User: The target is a glycosyltransferase from Peptostreptococcaceae.

Target sequence: MLLSIVMMVKNEENILEKTLKSLSALRNSIESELIIVDTGSTDNTIRIAKQYTEKVYFHNWNDDFSSMRNISISYAKGEWLLILDADEVLIDYSNIIKFFESGLNKKFNSASVRLKNLYSFDKQLYGYCSV

Starting minibinder: QYWLIALFRKNPKGKGGLILIDSDDDDEDGIRPIVDDDDDLSDEEIRRRIEELFRDNKDDRRSSSSRYTSAFLNSLSPRVRRLLLEFLRQ

Here is the predicted structure of the unmutated complex.
Amino acid sequence: MLLSIVMMVKNEENILEKTLKSLSALRNSIESELIIVDTGSTDNTIRIAKQYTEKVYFHNWNDDFSSMRNISISYAKGEWLLILDADEVLIDYSNIIKFFESGLNKKFNSASVRLKNLYSFDKQLYGYCSV
Amino acid sequence: QYWLIALFRKNPKGKGGLILIDSDDDDEDGIRPIVDDDDDLSDEEIRRRIEELFRDNKDDRRSSSSRYTSAFLNSLSPRVRRLLLEFLRQ
Repeated sequence: MLLSIVMMVKNEENILEKTLKSLSALRNSIESELIIVDTGSTDNTIRIAKQYTEKVYFHNWNDDFSSMRNISISYAKGEWLLILDADEVLIDYSNIIKFFESGLNKKFNSASVRLKNLYSFDKQLYGYCSV
Repeated sequence: QYWLIALFRKNPKGKGGLILIDSDDDDEDGIRPIVDDDDDLSDEEIRRRIEELFRDNKDDRRSSSSRYTSAFLNSLSPRVRRLLLEFLRQ
């Protein structure tokens, strides 16, 4: 397992499927797993998540983002971890794919990935407000 | 609008430099080192490069700090970790 994509979610039924669909190019190119940790959803978030991975875990929110992210990471079996929020829709993962294909992943331990946030863009143009 | 997300080795090996992967750059330079552990950089130069990394991510420094878990920070060299934490706490 080369890559674990790790995501915490709570009540994201309106955007989660768009985000998960955006990962298809990356997941088709890199040996990867998708781990979703639900922290207390009451909407369709869990049902949507289970359509994309069997690795859906439940952990009550404990008011500490760092602690919750460390718990989420504990499920990961990948050599590398990509940490995403449920609303981080990315059109183009090609440079992440290039990072692994070039072998740069063997020379570095850490990367910052700069993303254009399509979710914020969609919210500005079409109104996100769950309508 | 842009933001930064973390990609890191779960069990780090050797020294921990920091590389930028720019998903919006169509150029050949979309992947470039911020800090290579083999570089002879001053602390001030590393601070400047960290500042530039976050400058294009307007007003998201506090939000970005929630993404930098202890696991990510441990993937960095102690020097880079110290300087990054210093920046994030401002």

Model: Every structure and outcome here is computed, not measured, and reflects how a structure prediction model judges each variant's interface.

User: What do L4M and I31A do to the starting binder?

Model: They are predicted to destabilize the complex. The binder's Ile31, on its third strand, packs against the target's Asn95, Lys98 and Phe99, whereas alanine only grazes Leu104. On the first strand, Met4 adds the target's Ser112 and Val113 to leucine's contact with Arg114. The lost packing at 31 is the likelier cause, and the starting design remains the parent.

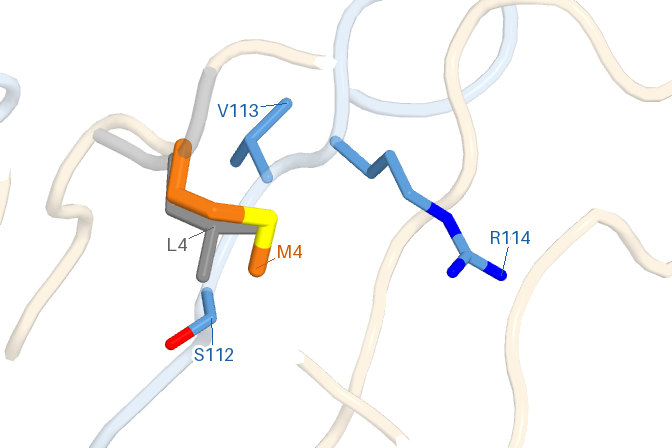
L4M beside the target's Ser112, Val113 and Arg114, with the old side chain gray, the new one orange and target residues blue. These views use one predicted model apiece and draw its polar contacts as dashes; a bond that most other predictions lack is treated as absent in the text.

User: What about I31D with S75Y?

Model: This step is predicted to destabilize the complex greatly. Asp31 makes no lasting contact, plausibly because a charged group suits the surface around the target's Phe99 poorly. On the binder's third helix, Ser75 hydrogen-bonds to the target's Ser110, while tyrosine loses those bonds and just brushes Leu81. Either loss could matter.

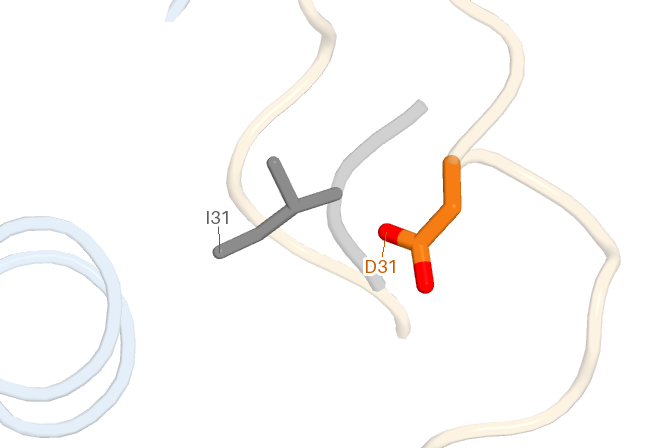
I31D, with the old binder laid onto the new pose and no target residue near enough to draw.

User: And L18I, I21F and L76V?

Model: A large destabilization is predicted. On the binder's second strand, Phe21 keeps its backbone bonds but loses isoleucine's packing on the target's Ile96 and Ala111. Ile18 gives up leucine's packing on the target's Ser110 and Ala111, and the loop residue Val76 hardly reaches Ser110. All three stay hydrophobic, which suggests that shape matters here.

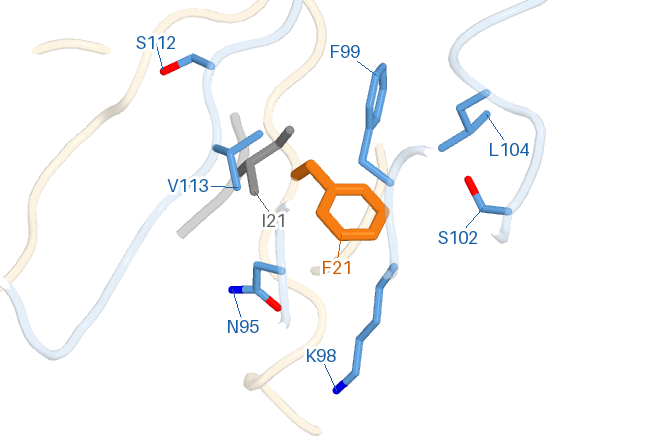
I21F among the target's Asn95, Phe99, Ser112 and Val113.

User: How do I19T and I31Y fare?

Model: The pair is predicted to destabilize the complex. On the second strand, Thr19 retains isoleucine's contacts with the target's Phe99, Phe108 and Ala111, though it brings a hydroxyl into nonpolar surroundings. Tyr31 finds no stable partner, so the packing at 31 disappears again.

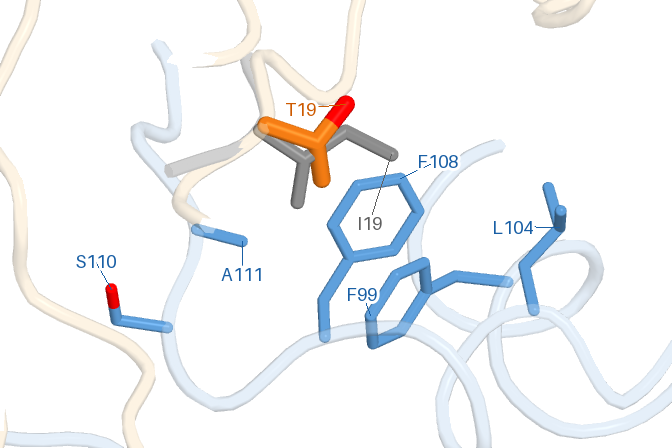
I19T near the target's Phe99, Phe108 and Ala111.

User: What happens with W3Y, I19A and S23V?

Model: Predicted stability is about the same, so the parent stays. The binder's Tyr3 keeps its backbone bond to the target's Leu115, trading Glu88 and Asn117 for Leu118. Ala19 loses the target's Phe99, while the loop residue Val23 gains Ile96 and Leu115. Gains and losses may cancel, but isoleucine at 19 seems dispensable in this combination.

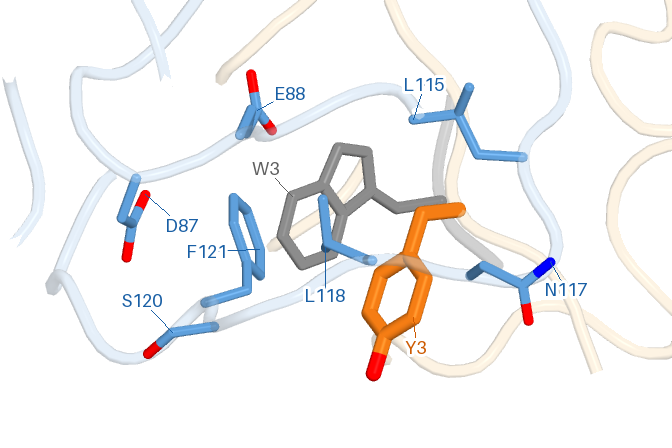
W3Y near the target's Glu88, Leu115, Asn117 and Leu118.

User: And W3Y with S23A?

Model: These changes are predicted to stabilize the complex, and both carry forward into a new parent. On the first strand, Tyr3 holds the target's Leu115 by a backbone bond and packs on Asn117, shedding tryptophan's contact with Glu88. Ala23 keeps its backbone bond to the target's Arg114 but loses serine's additional hydrogen bond and its contact with Leu90. These thinner contacts do not explain the gain.

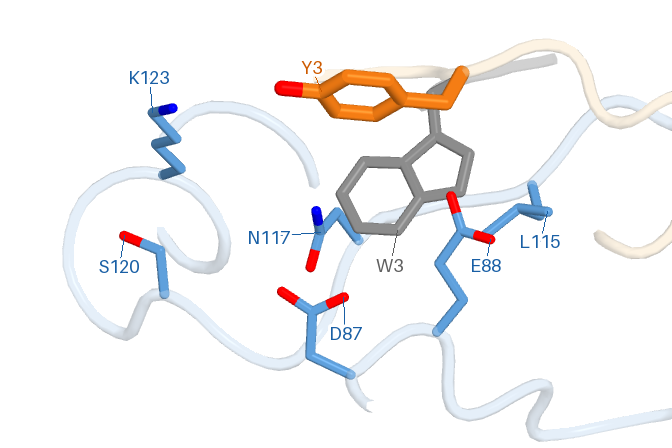
W3Y beside the target's Glu88, Leu115 and Asn117.

User: What do L4Y, D25G and T69N do to that parent?

Model: They leave predicted stability essentially unchanged and are not kept. Each binder position retains its partner on the target: Tyr4 packs on Arg114, and in the loops Asn69 packs on Arg69 and Gly25 bonds to Asn95. That last bond uses the binder's backbone, which may be why the aspartate side chain can go.

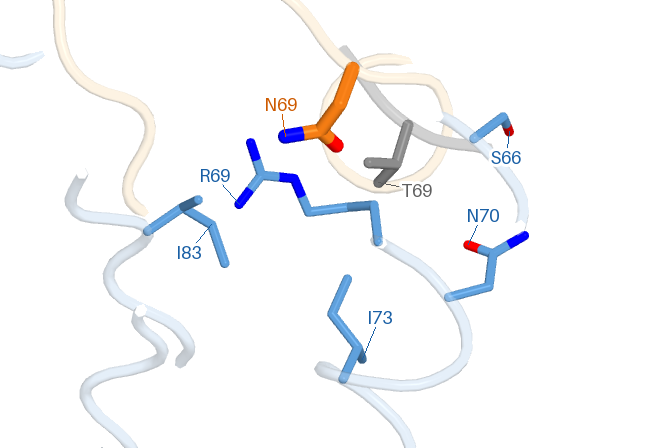
T69N near the target's Ser66, Arg69, Asn70 and Ile73.

User: What about Y2M and F8S?

Model: The prediction is a less stable complex. On the binder's first strand, Phe8 covers the target's Leu81 and Ile83, while serine keeps only the backbone bond to Leu81. Met2 preserves tyrosine's contacts with the target's Arg114 and Lys116 and adds Leu115. Uncovering two hydrophobic side chains seems the more likely cost.

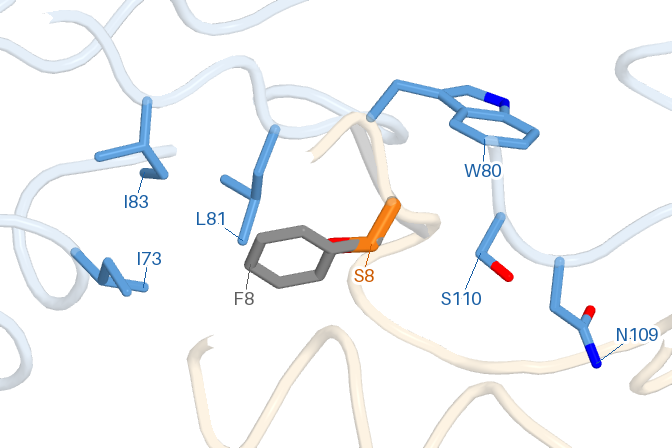
F8S beside the target's Leu81 and Ile83.

User: How about I5M, R9Q and R62K?

Model: They are predicted to destabilize the complex severely, and the variant cannot be placed reliably. In the parent's first strand, Ile5 packs on the target's Leu84, Glu88 and Leu115, while Arg9 forms a salt bridge with Glu79 and bonds to the backbone of Asn105 and Phe108. Neutral glutamine cannot form that bridge. The binder's Arg62 has no regular contact, so suspicion falls on the other two changes.

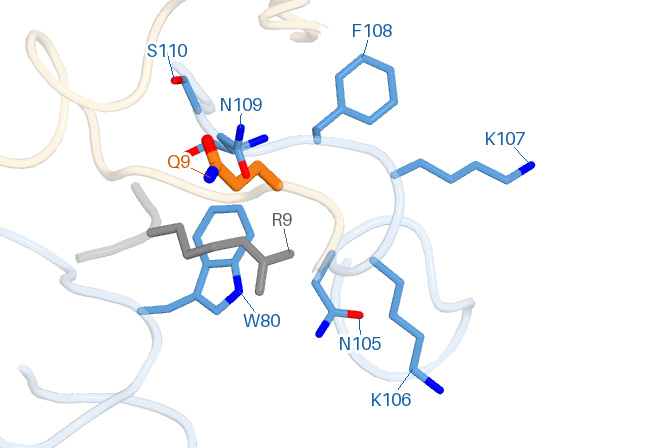
R9Q near the target's Trp80, Asn105, Phe108 and Asn109, with the variant laid onto the parent's pose.

User: And A6V, P12F and L18K?

Model: A large loss of stability is predicted, again with no trustworthy pose. In the parent, Ala6 makes a backbone bond to the target's Ile83, Pro12 rests on Asn109, and Leu18 packs on Ser110 and Ala111. Lysine may fit leucine's site badly, or removing proline may loosen its loop, but this step cannot separate the causes.

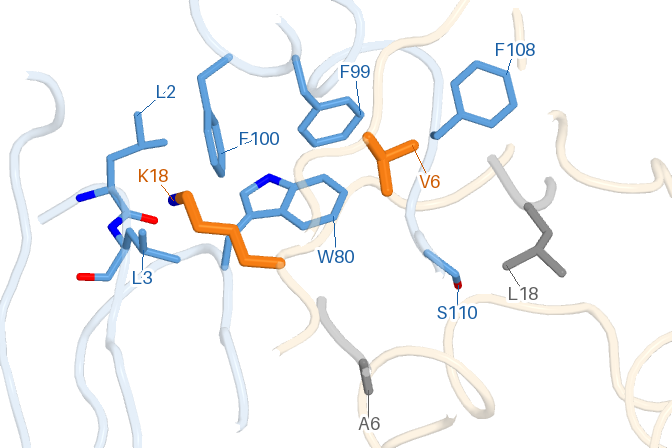
L18K and A6V with the target's Trp80, Phe99, Phe108 and Ser110, the variant laid onto the parent's pose.

User: What do I21E and D56W do?

Model: They are predicted to destabilize the complex strongly. The binder's Ile21 nestles among the target's Asn95, Ile96, Phe99, Ala111 and Val113, with backbone bonds to Ser112 and Arg114. Glutamate retains only a glancing contact with Ser112, and the pose shifts. Binder position 56 has no persistent contact either way, so the likely problem is a charge at a largely hydrophobic site.

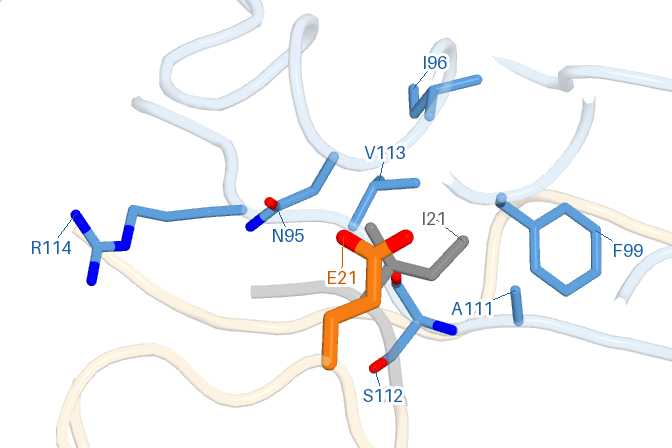
I21E among the target's Ile96, Phe99, Ala111 and Val113.

User: What about L18V with Y68L?

Model: Predicted stability falls sharply. Val18 only skims the target where leucine packs on Ser110 and Ala111, and the binder's Ser75 loses its bonds to Ser110. Leu68 drops tyrosine's faint contact with the target's Ser112. Valine, like isoleucine, branches close to the backbone and may lack leucine's reach, though neither is tested alone.

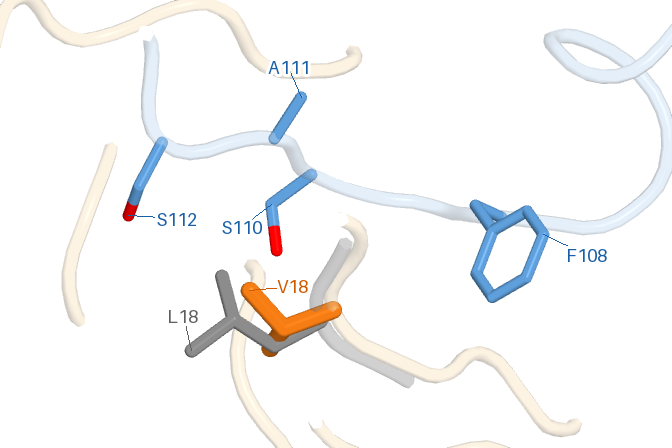
L18V near the target's Phe108, Ser110, Ala111 and Ser112.

User: How do A6F and S66Q turn out?

Model: No real change in stability is predicted, and the parent stands. The binder's Phe6 swaps alanine's backbone bond to the target's Ile83 for packing on Ser112, while the loop residue Gln66 loses serine's contact with Phe65. Position 6 apparently has room for a ring.

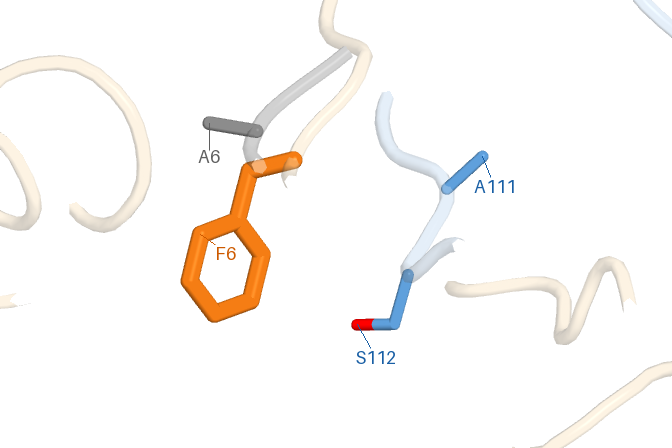
A6F beside the target's Ala111 and Ser112.

User: And Y2L with I31F?

Model: This combination is predicted to destabilize the complex. Leu2 keeps the target's Lys116 but loses Arg114. Phe31 still packs on the target's Lys98 and Phe99, exchanging Asn95 for Leu104, while the binder's Ile21 loses touch with Ile96. The ring may disturb neighbouring packing, although Y2L could also contribute.

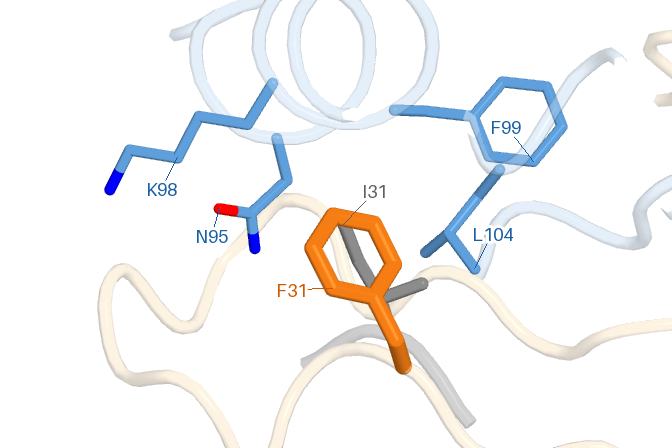
I31F with the target's Asn95, Lys98, Phe99 and Leu104.

User: What about K13R and D56H?

Model: The complex is predicted to be about as stable as before, and neither is kept. Both sit in binder loops. Arg13 bonds to the target's Asn109 through its backbone, just as lysine does, and His56, like aspartate, stays out of the interface.

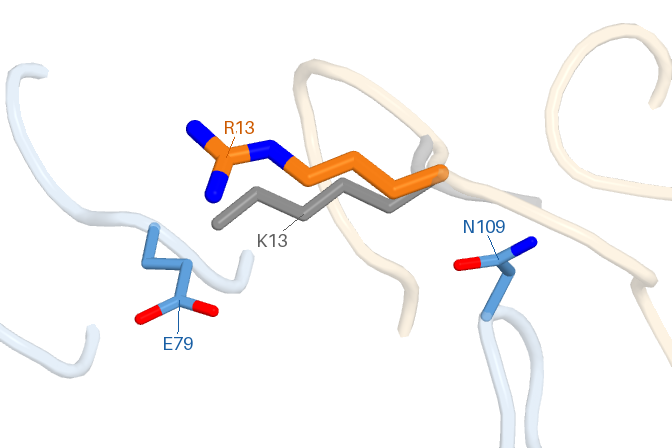
K13R near the target's Glu79 and Asn109.

User: What happens with A6V and R67N?

Model: Their predicted effect is neutral, leaving the parent in place. Val6 keeps the backbone bond to the target's Ile83 and adds packing there, so A6V alone probably does not explain the earlier lost pose. The binder's Asn67 gives up arginine's salt bridges to the target's Asp85 and Glu88, but also escapes the like charge of Arg69. These effects may offset each other.

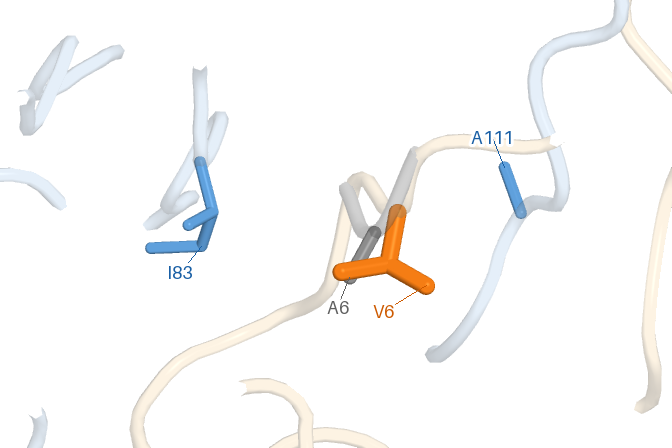
A6V beside the target's Ile83 and Ala111.

User: And A6P, D37P and T69N?

Model: Together they are predicted to stabilize the complex, and all three enter the new parent. Pro6 keeps the backbone bond to the target's Ile83 and packs against it. In a binder loop, Pro37 packs on the target's Lys107 and Phe108, where aspartate has no steady contact, and neighbouring Asp38 gains a salt bridge to Lys107. Asn69 adds a hydrogen bond to the target's Asn70. Proline's rigidity may help position the loop, but no single change can take the credit.

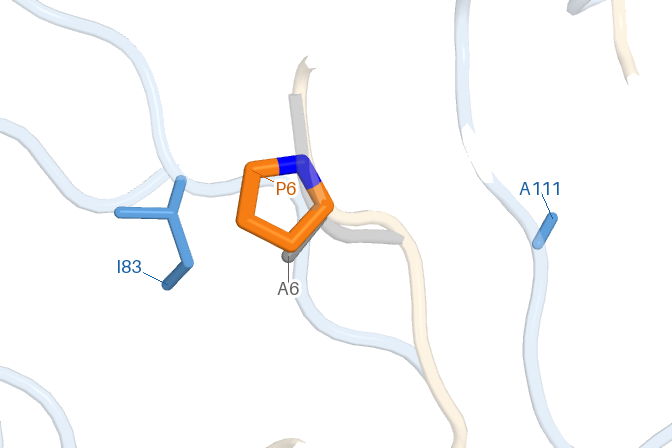
A6P beside the target's Ile83 and Ala111.

User: What do R9F and L20Y do from there?

Model: They are predicted to destabilize the complex. Phe9 keeps the packing and the backbone bond to the target's Asn109, but loses the Glu79 salt bridge and arginine's hydrogen bonds to Asn105, Phe108 and Asn109. Tyr20 packs on the target's Arg114 as leucine does. This suggests that bulk at position 9 cannot replace the polar network.

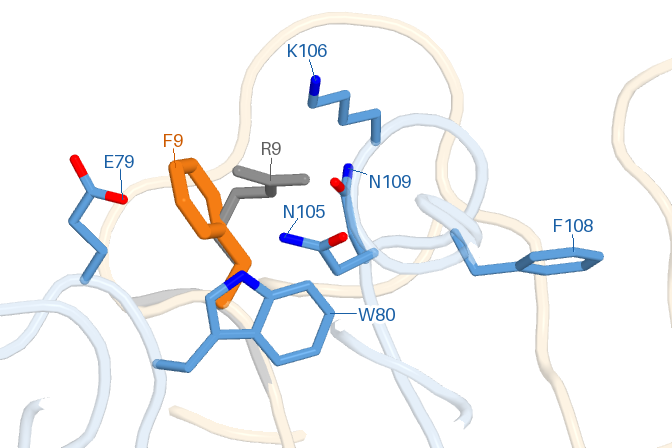
R9F among the target's Glu79, Trp80, Asn105, Phe108 and Asn109.

User: How about R9P with P37E?

Model: A large destabilization is predicted. Pro9 still touches the target's Trp80 and Asn109 but loses the salt bridge and every hydrogen bond. Lacking an amide hydrogen, proline cannot donate the backbone bond that even phenylalanine keeps. Glu37 also forfeits the packing on the target's Lys107 and Phe108, so both changes may contribute.

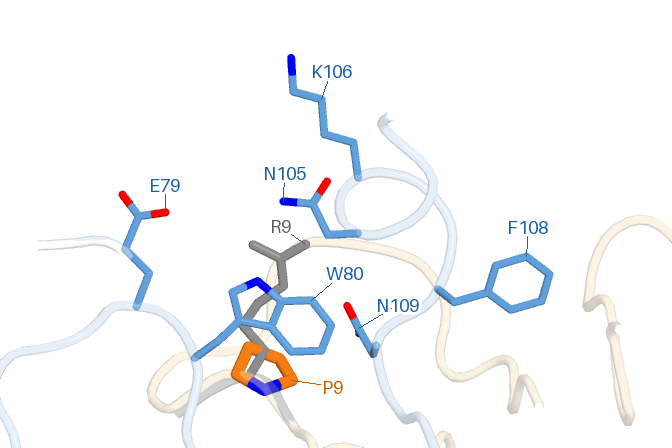
R9P among the target's Glu79, Trp80, Asn105, Phe108 and Asn109.

User: Which design is best overall?

Model: The one carrying W3Y, A6P, S23A, D37P and T69N. It is predicted to form a more stable complex than the starting design, with a confidently modelled interface.

Its sequence: QYYLIPLFRKNPKGKGGLILIDADDDDEDGIRPIVDPDDDLSDEEIRRRIEELFRDNKDDRRSSSSRYNSAFLNSLSPRVRRLLLEFLRQ

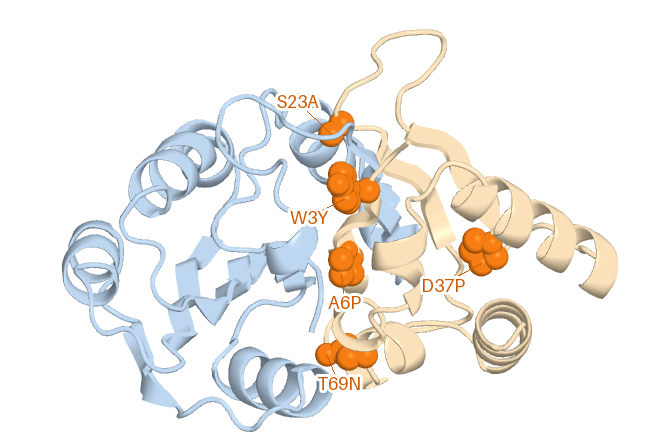
The whole final complex, with the target pale blue, the binder pale orange and side chains that differ from the start as orange spheres.

User: What does this target want from a binder?

Model: The predictions favor two binder strands that pair through their backbones with the target's Glu79 to Ile83 and Asn109 to Leu115. Along them, they favor hydrophobic side chains at binder positions 5, 7, 8, 18 and 21, supported by isoleucine at 31. Leu7 is never varied and the other changes come in groups, so individual roles remain inferences.

Shape appears to count: every step replacing Leu18, Ile21 or Ile31 is predicted to destabilize the complex, even with another hydrophobic residue. Among polar contacts, the predictions favor arginine at binder position 9, bridging to the target's Glu79, and probably serine at 75, bonding to Ser110.

Binder position 6 accepts varied nonpolar residues, and 13 and 25 tolerate the changes tried. The predictions also favor Tyr3 with Ala23, and Pro6 with Pro37 and Asn69, as combinations. They argue against charges at 18, 21 or 31, a small polar residue at 8, and proline at 9, where the backbone needs to donate a hydrogen bond.